Engineer: The surface this nanobody covers spans a helix, several strands and their adjoining loops on a DUF5085 domain-containing protein from Bacillales.

The target is: MINPNDHIRYTNVISRKYRFHYQDMEKVMTDFLNDIVKIKASIKGPMYYSINNVPLDEIINGEVFIPVNQDSLEIMDDMYFHSYFSIENMISLCLSSSNFERDTEIAYKMLIDYMEHNGLTQVTPIFHVLSGDETLHYIYIKIGVFKEDFL

The starting binder is: EVQLLESGGGEVQPGGSLRLSCAASGFTFSKYLMSWYRQAPGKQREWVSTISTGGDTAYAESVKGRFTISRDNAKNTLYLQMSSLRAEDTAVYYCATYHLWSGGPDGDDYRYWGQGTLVTVKP

Predicted starting complex, target first:
């Protein structure tokens, strides 16, 4: 079920851009978390990531984000610090862990069809917020939207 | 089910030492960040130390040089060696692990927590 009124709101977010084969997602996330410890940050929220291209091949250009407790700290040269990260007016779909590769394609199509049917324009990359527990893994796929004909 | 059990707390004189342990089960211990937090009476829970999957460590300034975090992946156990203890170290100490798959996007608790072990530094 699509949530038509979602958002992303976090403070003190550290991010890094990555280019990787989609099967290396877990390695990328582990690398990022290890570097978060190296810069002496402590985590306060979920990891999330954005995809900056539609993956027509197996290579993802994306950005990985994590909220931290520190409101200032020295970061690595390839990291960004966001005092506030906020995207309002998002649509979203929750995806379970049974087959993320195939189910992600279906979810993107459902979100795209929803935008077309409702006169919405995508204005952000596609965001993926990790959730669940050790047994059940969820991804909230979120897209920031604008409705031009609303006026 | 994820379980974290802290032990090793107790009463100690200023300048003394304690070693805290955290026994972990219900997840692949070696694949997760592990942290210690503490909460003094009437205060918010504060971060103490983190050890990464690769063995990198980080410490709050208030404990740097006095506390040492370590892990034994074969025993699924996290440790905190505390030395040169001070009255301000009096707190309940909690073991925590960060899970990529824990909590919701809008939830407040992104970690699994133990029940804590009390450390009291007496005058």
């Amino acid at each position: 079920m699509i949530n038509p009124n979602d958002h992303i709101r976090y403070t003190n977010v550290i991010s890094r851009k990555y280019r990787f084969h989609y099967q290396d997602m877990e390695k990328v996330m582990t690398d990022f978390l290890n570097d978060i410890v190296k810069i002496k940050a402590s985590i306060k929220g979920p990891m999330y990531y954005s995809i900056n291209n539609v993956p027509l091949d197996e290579i993802i250009n994306g950005e990985v984000f994590i909220p931290v407790n520190q409101d200032s700290l020295e970061i690595m040269d390839d990291m960004y610090f966001h005092s506030y990260f906020s995207i309002e007016n998002m649509i979203s779909l929750c995806l379970s862990s049974s087959n993320f590769e195939r189910d992600t394609e279906i979810a993107y199509k459902m979100l795209i069809d929803y935008m077309e049917h409702n006169g919405l324009t995508q204005v952000t990359p596609i965001f993926h917020v990790l959730s669940g527990d050790e047994t059940l893994h969820y991804i909230y796929i979120k897209i920031g939207v604008f409705k031009e004909d609303f006026l | 089910e994820v379980q974290l059990l802290e032990s090793g707390g107790g009463e100690v004189q200023p300048g003394g030492s304690l070693r805290l342990s955290c026994a972990a089960s219900g997840f692949t211990f070696s694949k997760y960040l592990m942290s210690w937090y503490r909460q003094a009476p009437g205060k918010q829970r504060e971060w103490v130390s983190t050890i990464s999957t690769g063995g990198d460590t980080a410490y709050a300034e208030s404990v740097k040089g006095r506390f040492t975090i370590s892990r034994d992946n074969a025993k699924n156990t996290l440790y905190l060696q505390m030395s040169s203890l001070r009255a301000e170290d009096t707190a309940v100490y909690y073991c925590a692990t960060y899970h990529l798959w824990s909590g919701g996007p809008d939830g407040d608790d992104y970690r699994y927590w133990g029940q804590g072990t009390l450390v009291t530094v007496k005058p």

What lies against that surface?

Analyst: All structures and binding effects here are computed, not measured. Numbering runs sequentially along each chain, without an antibody scheme. The binder's CDR2 meets target Asn34, Val37, Lys38 and Lys40. CDR3 covers target Ile43 to Met47 and the region from Leu130 to Ile139, while CDR1 reaches target Glu134. Each mutant is compared with the template, meaning the best design so far.

Engineer: Should I prioritize D56N when choosing which binders to make?

Analyst: No, predicted binding falls sharply. Binder Asp56 in CDR2 rests against target Lys38, and with asparagine there is no reliable bound arrangement. The side chains are similar in size, so the lost negative charge is a plausible cause.

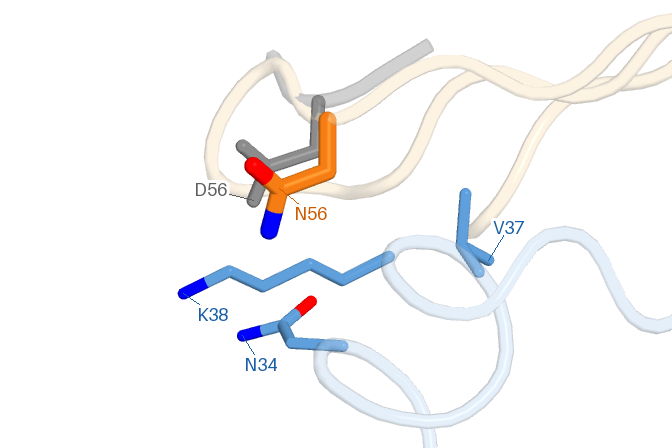
D56N near target Asn34, Val37 and Lys38, with the old side chain gray, the new one orange and target residues blue. Each close-up shows one of several predicted models, with close polar atoms joined by dashes; some don't hold up in repeat predictions, and the text doesn't count them.

Engineer: Does S52D reduce the binder's affinity for the target?

Analyst: Yes, predicted affinity drops a long way. Binder Ser52 in CDR2 sits against target Val37. The mutant cannot be placed with confidence, but a charged group beside that nonpolar side chain would probably be costly.

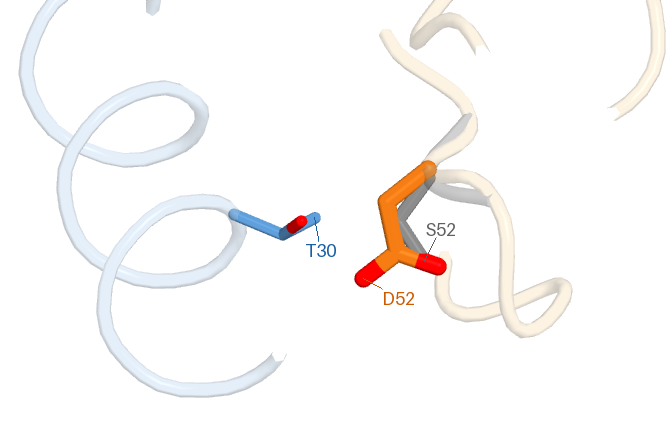
S52D with target Thr30, the old binder overlaid on the new pose.

Engineer: Does Y112V do anything to binding at all?

Analyst: Not really, it is predicted to be neutral. Binder Tyr112 in CDR3 only grazes target Asp133 and Glu134, and valine makes no lasting contact, so there seems little to lose. The template keeps tyrosine.

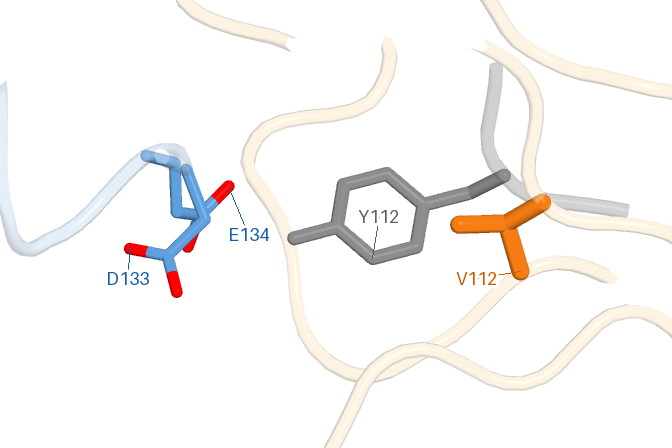
Y112V near target Asp133 and Glu134.

Engineer: Hypothetically, would Y32H make this binder worse at binding the target or better?

Analyst: Better, by prediction, and Y32H joins the template. Binder Tyr32 in CDR1 hydrogen-bonds to target Glu134, whereas the smaller histidine only brushes it. The contacts don't explain the gain.

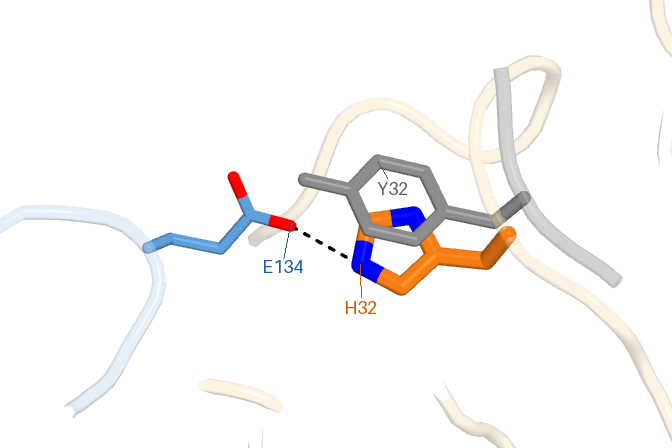
Y32H near target Glu134.

Engineer: Could Y98W cost the binder some of its grip?

Analyst: Yes, the modelled grip loosens greatly. Binder Tyr98 in CDR3 nestles against target Leu33, Ile43 and Ile66 and hydrogen-bonds to the backbone of Gly45 and Met47. Tryptophan leaves the binding mode uncertain, perhaps because it is bulkier and lacks the hydroxyl.

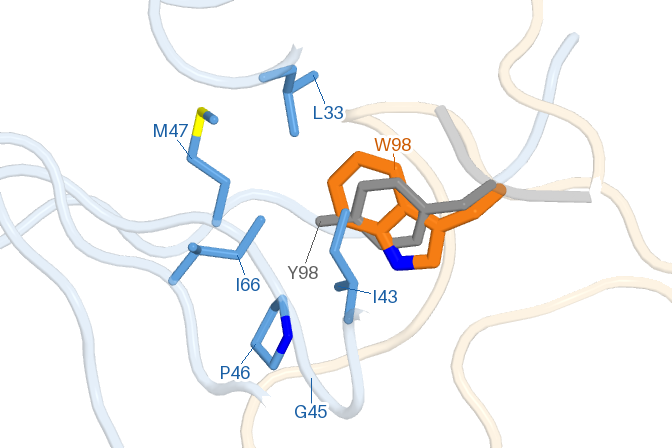
Y98W among target Leu33, Ile43, Gly45, Pro46, Met47 and Ile66.

Engineer: Does the A58D mutant hold on to the target more tightly?

Analyst: Seemingly not; its predicted hold is far weaker. Binder Ala58 in CDR2 lies against target Lys40, and aspartate gives no dependable complex. Opposite charges can attract, but this spot may suit a small nonpolar group better.

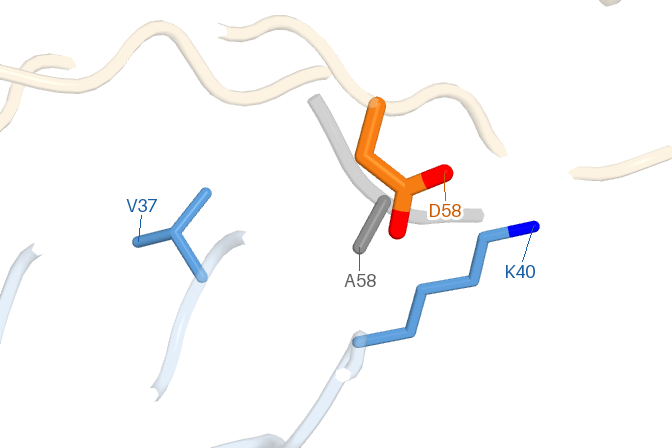
A58D near target Val37 and Lys40.

Engineer: Should G107Y be a priority to make?

Analyst: No, binding is expected to fall. Binder Gly107 in CDR3 has no persistent contact. Tyrosine hydrogen-bonds to the backbone of target Ile43 and leans on Lys44 and Gly45, but binder Tyr110 loses its contact with target Pro46. The two rings may compete for one patch.

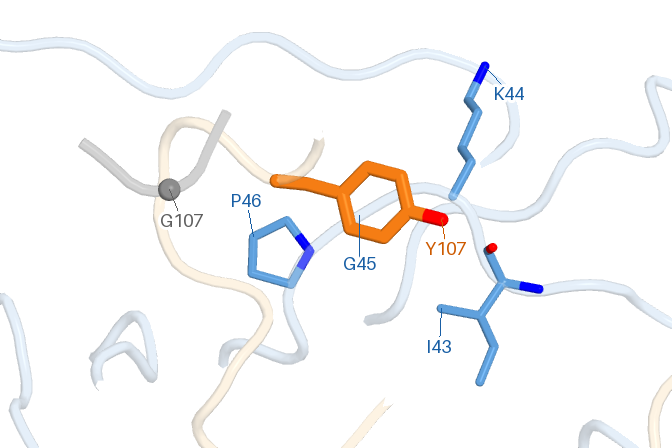
G107Y with target Ile43 to Pro46, the old binder overlaid on the new pose.

Engineer: Does S52L lower the affinity?

Analyst: Yes, computed affinity is much lower. In the current template, binder Ser52 touches target Asn34 and Val37, while the leucine mutant has no convincing placement. Since a nonpolar replacement also suffers, as aspartate does, limited room may be the shared problem.

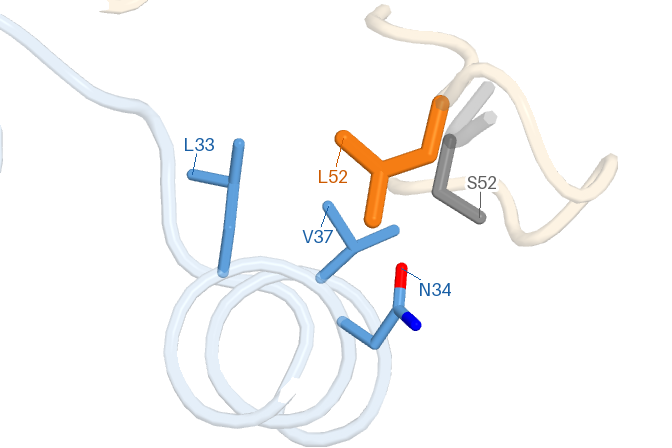
S52L near target Leu33, Asn34 and Val37.

Engineer: Does Y110L have any effect on binding?

Analyst: Yes, it weakens predicted binding. Binder Tyr110 in CDR3 covers target Gly45 and Pro46, and leucine keeps no regular contact. Aromatic rings often stack well on proline and exposed backbone, which a branched side chain may not manage here.

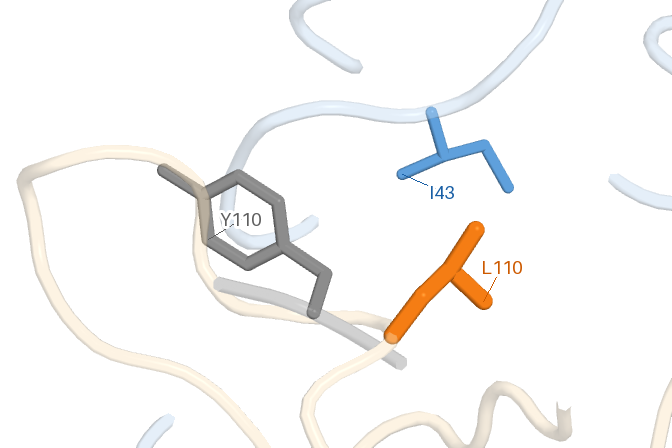
Y110L with target Ile43, the old binder overlaid on the new pose.

Engineer: Would D56G make binding worse or better?

Analyst: Far worse, according to the prediction. Glycine removes the binder side chain that meets target Lys38, and no trustworthy complex emerges. Added flexibility could contribute, but both this change and D56N remove the charge, suggesting that the acid matters.

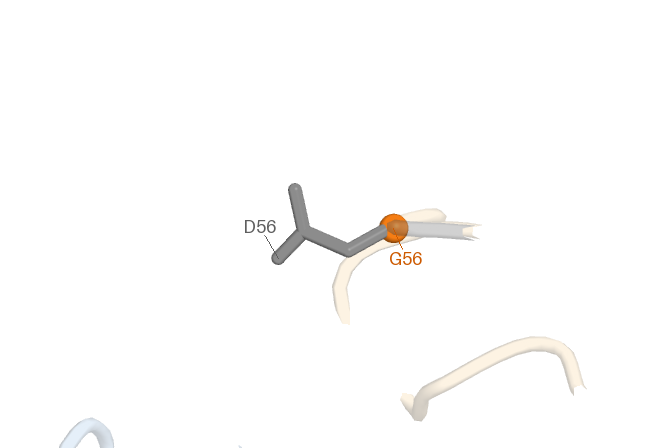
D56G with the old binder overlaid on the new pose and no target residue close enough to draw.

Engineer: Could G103N loosen the binder's grip?

Analyst: Yes, the predicted grip loosens. Binder Gly103 in CDR3 shares a backbone-to-backbone hydrogen bond with target Gly132. Asparagine gives that up and touches target Pro46, while binder His99 gains contact with target Glu134. Glycine may allow a loop shape that asparagine disturbs.

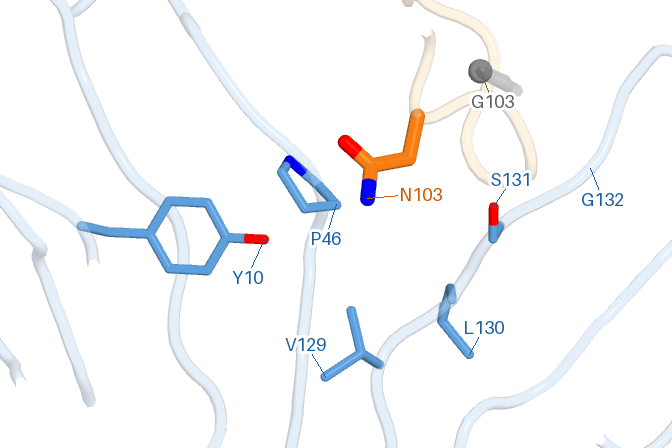
G103N near target Tyr10, Pro46 and Val129 to Gly132.

Engineer: Does the F27K mutant hold the target more firmly?

Analyst: Seemingly not; its computed hold slackens. Binder Phe27 in CDR1 rests on target Glu134, whereas lysine hydrogen-bonds to it through its own backbone. Binder Trp101 gains a hydrogen bond to target His137 but loses contact with target Tyr138, and binder Thr50 leaves target Val37. The lost packing may outweigh the new bonds.

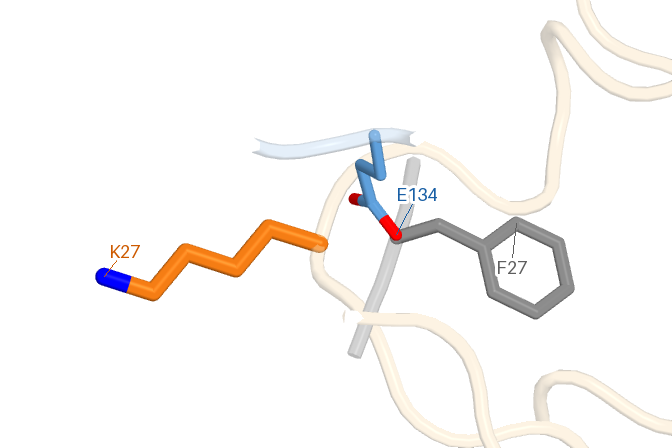
F27K with target Glu134, the old binder overlaid on the new pose.

Engineer: Should I put R111F high on the list to make?

Analyst: Yes, predicted binding rises, and the template becomes Y32H/R111F. Binder Arg111 in CDR3 hydrogen-bonds to the backbone of target Ile43, while phenylalanine packs against that residue, plausibly a good hydrophobic match. Binder His99 also gains contact with target Glu134, and the backbone bond to target Gly132 passes from binder Gly103 to Ser102, so loop adjustment may contribute.

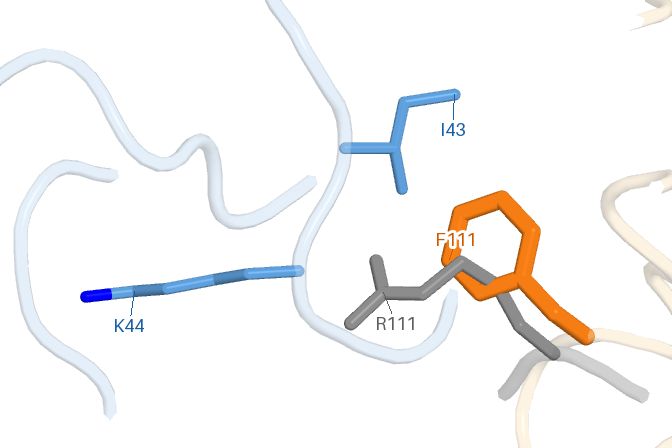
R111F near target Ile43 and Lys44.

Engineer: Does T50R reduce affinity for the target?

Analyst: Yes, the predicted loss is large. Binder Thr50 in CDR2 adjoins target Val37, and with arginine the binder's position is unresolved. A long, charged side chain probably fits poorly against that nonpolar part of the helix.

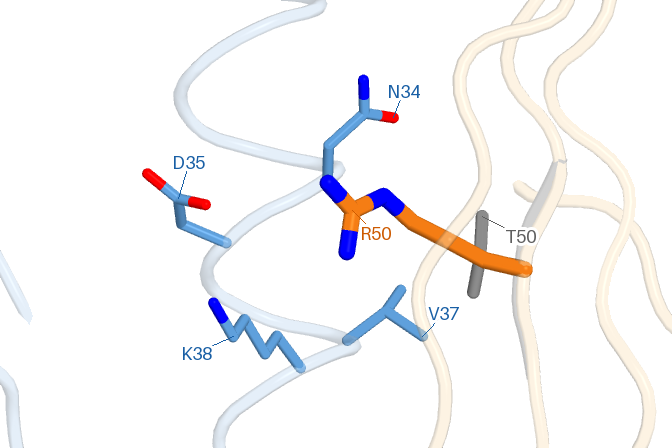
T50R with target Asn34, Asp35, Val37 and Lys38, the old binder overlaid on the new pose.

Engineer: Does S52W alter binding at all?

Analyst: Yes, it severely weakens modelled binding. Binder Ser52 fits against target Asn34 and Val37, but tryptophan yields no credible docking. Aspartate, leucine and tryptophan differ chemically yet are all larger than serine, which supports the idea of a tight space.

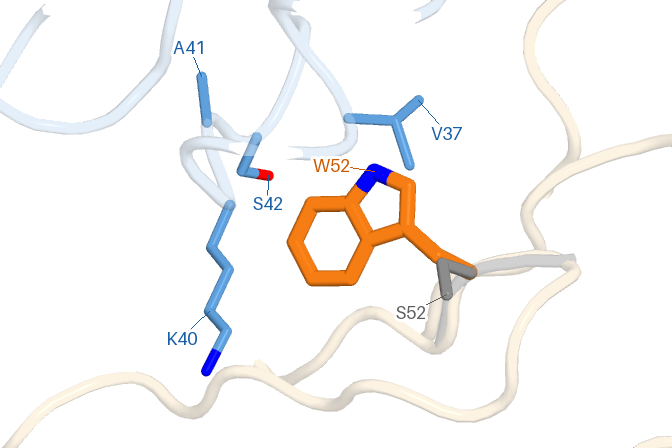
S52W with target Val37, Lys40, Ala41 and Ser42, the old binder overlaid on the new pose.

Engineer: In principle, would Y110F be worse for binding or better?

Analyst: Neither, as predicted, so the template keeps tyrosine. Binder Tyr110 now contacts target Lys44, Gly45 and Pro46, and phenylalanine retains Gly45 and Pro46. Alongside Y110L, this suggests that the ring matters more than its hydroxyl.

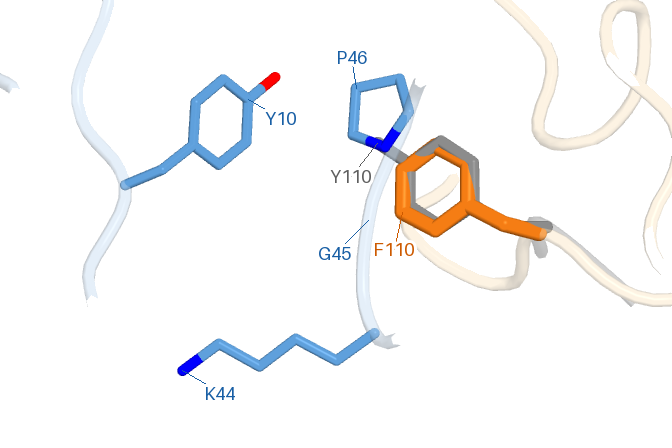
Y110F near target Tyr10, Lys44, Gly45 and Pro46.

Engineer: Could Y98S give up some grip on the target?

Analyst: Yes, a great deal of the predicted grip goes, and the bound orientation is uncertain. Serine keeps a hydroxyl but is probably too short to replace binder Tyr98 against target Leu33, Ile43 and Ile66, or to reach the Gly45 and Met47 backbone. With Y98W, that points to tyrosine's particular shape and reach.

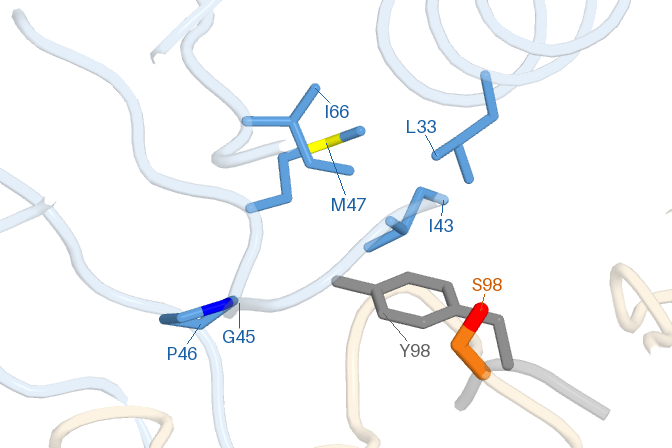
Y98S among target Leu33, Ile43, Gly45, Pro46, Met47 and Ile66.

Engineer: Does the G54E mutant hold on more tightly?

Analyst: Seemingly yes; the predicted hold tightens, and G54E enters the template. Binder Gly54 in CDR2 skims target Asn34, and glutamate lightly touches both Asn34 and Lys38. Attraction to the lysine could help, though such faint contacts cannot establish it.

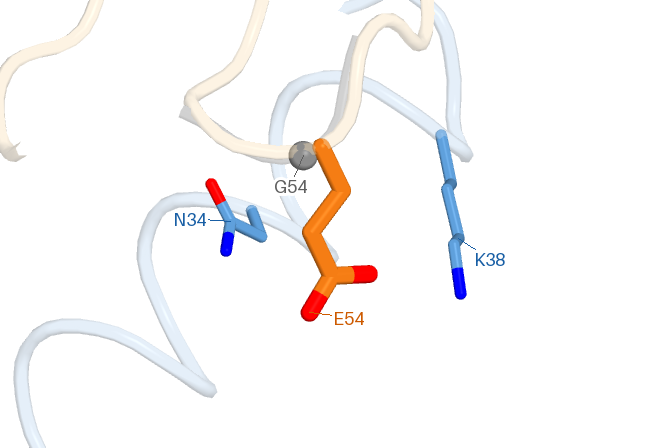
G54E near target Asn34 and Lys38.

Engineer: Which design comes out best overall?

Analyst: Y32H/G54E/R111F, which is predicted to bind far better than the starting design and has a confidently modelled interface.

Its sequence is: EVQLLESGGGEVQPGGSLRLSCAASGFTFSKHLMSWYRQAPGKQREWVSTISTEGDTAYAESVKGRFTISRDNAKNTLYLQMSSLRAEDTAVYYCATYHLWSGGPDGDDYFYWGQGTLVTVKP

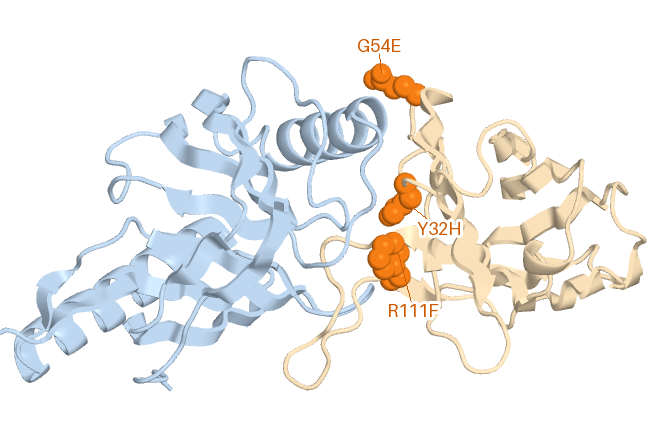
The whole final complex, with the target pale blue, the binder pale orange and the Y32H/G54E/R111F side chains as orange spheres.

Engineer: What does this target want from a binder?

Analyst: In the binder's CDR3, the predictions favor Tyr98 for combined hydrophobic packing and backbone hydrogen bonding, an aromatic ring at 110 over target Gly45 and Pro46, and Phe111 against target Ile43. Binder Leu100 meets target Met29, Met47 and Leu130, and binder Trp101 meets a patch including target Phe100 and Ile139, though no mutant tests either position.

Along the target helix, they favor a small binder Ser52, compact Thr50 and Ala58, and acidic Asp56 and Glu54 near target Lys38. In CDR1, they prefer Phe27 to lysine and His32 to tyrosine.

They argue against enlarging binder position 52, removing the acid at 56, placing arginine at 50 or aspartate at 58, and replacing Tyr98. They also favor keeping binder Gly103 and Gly107, where the larger side chains tried make new contacts at the expense of existing ones.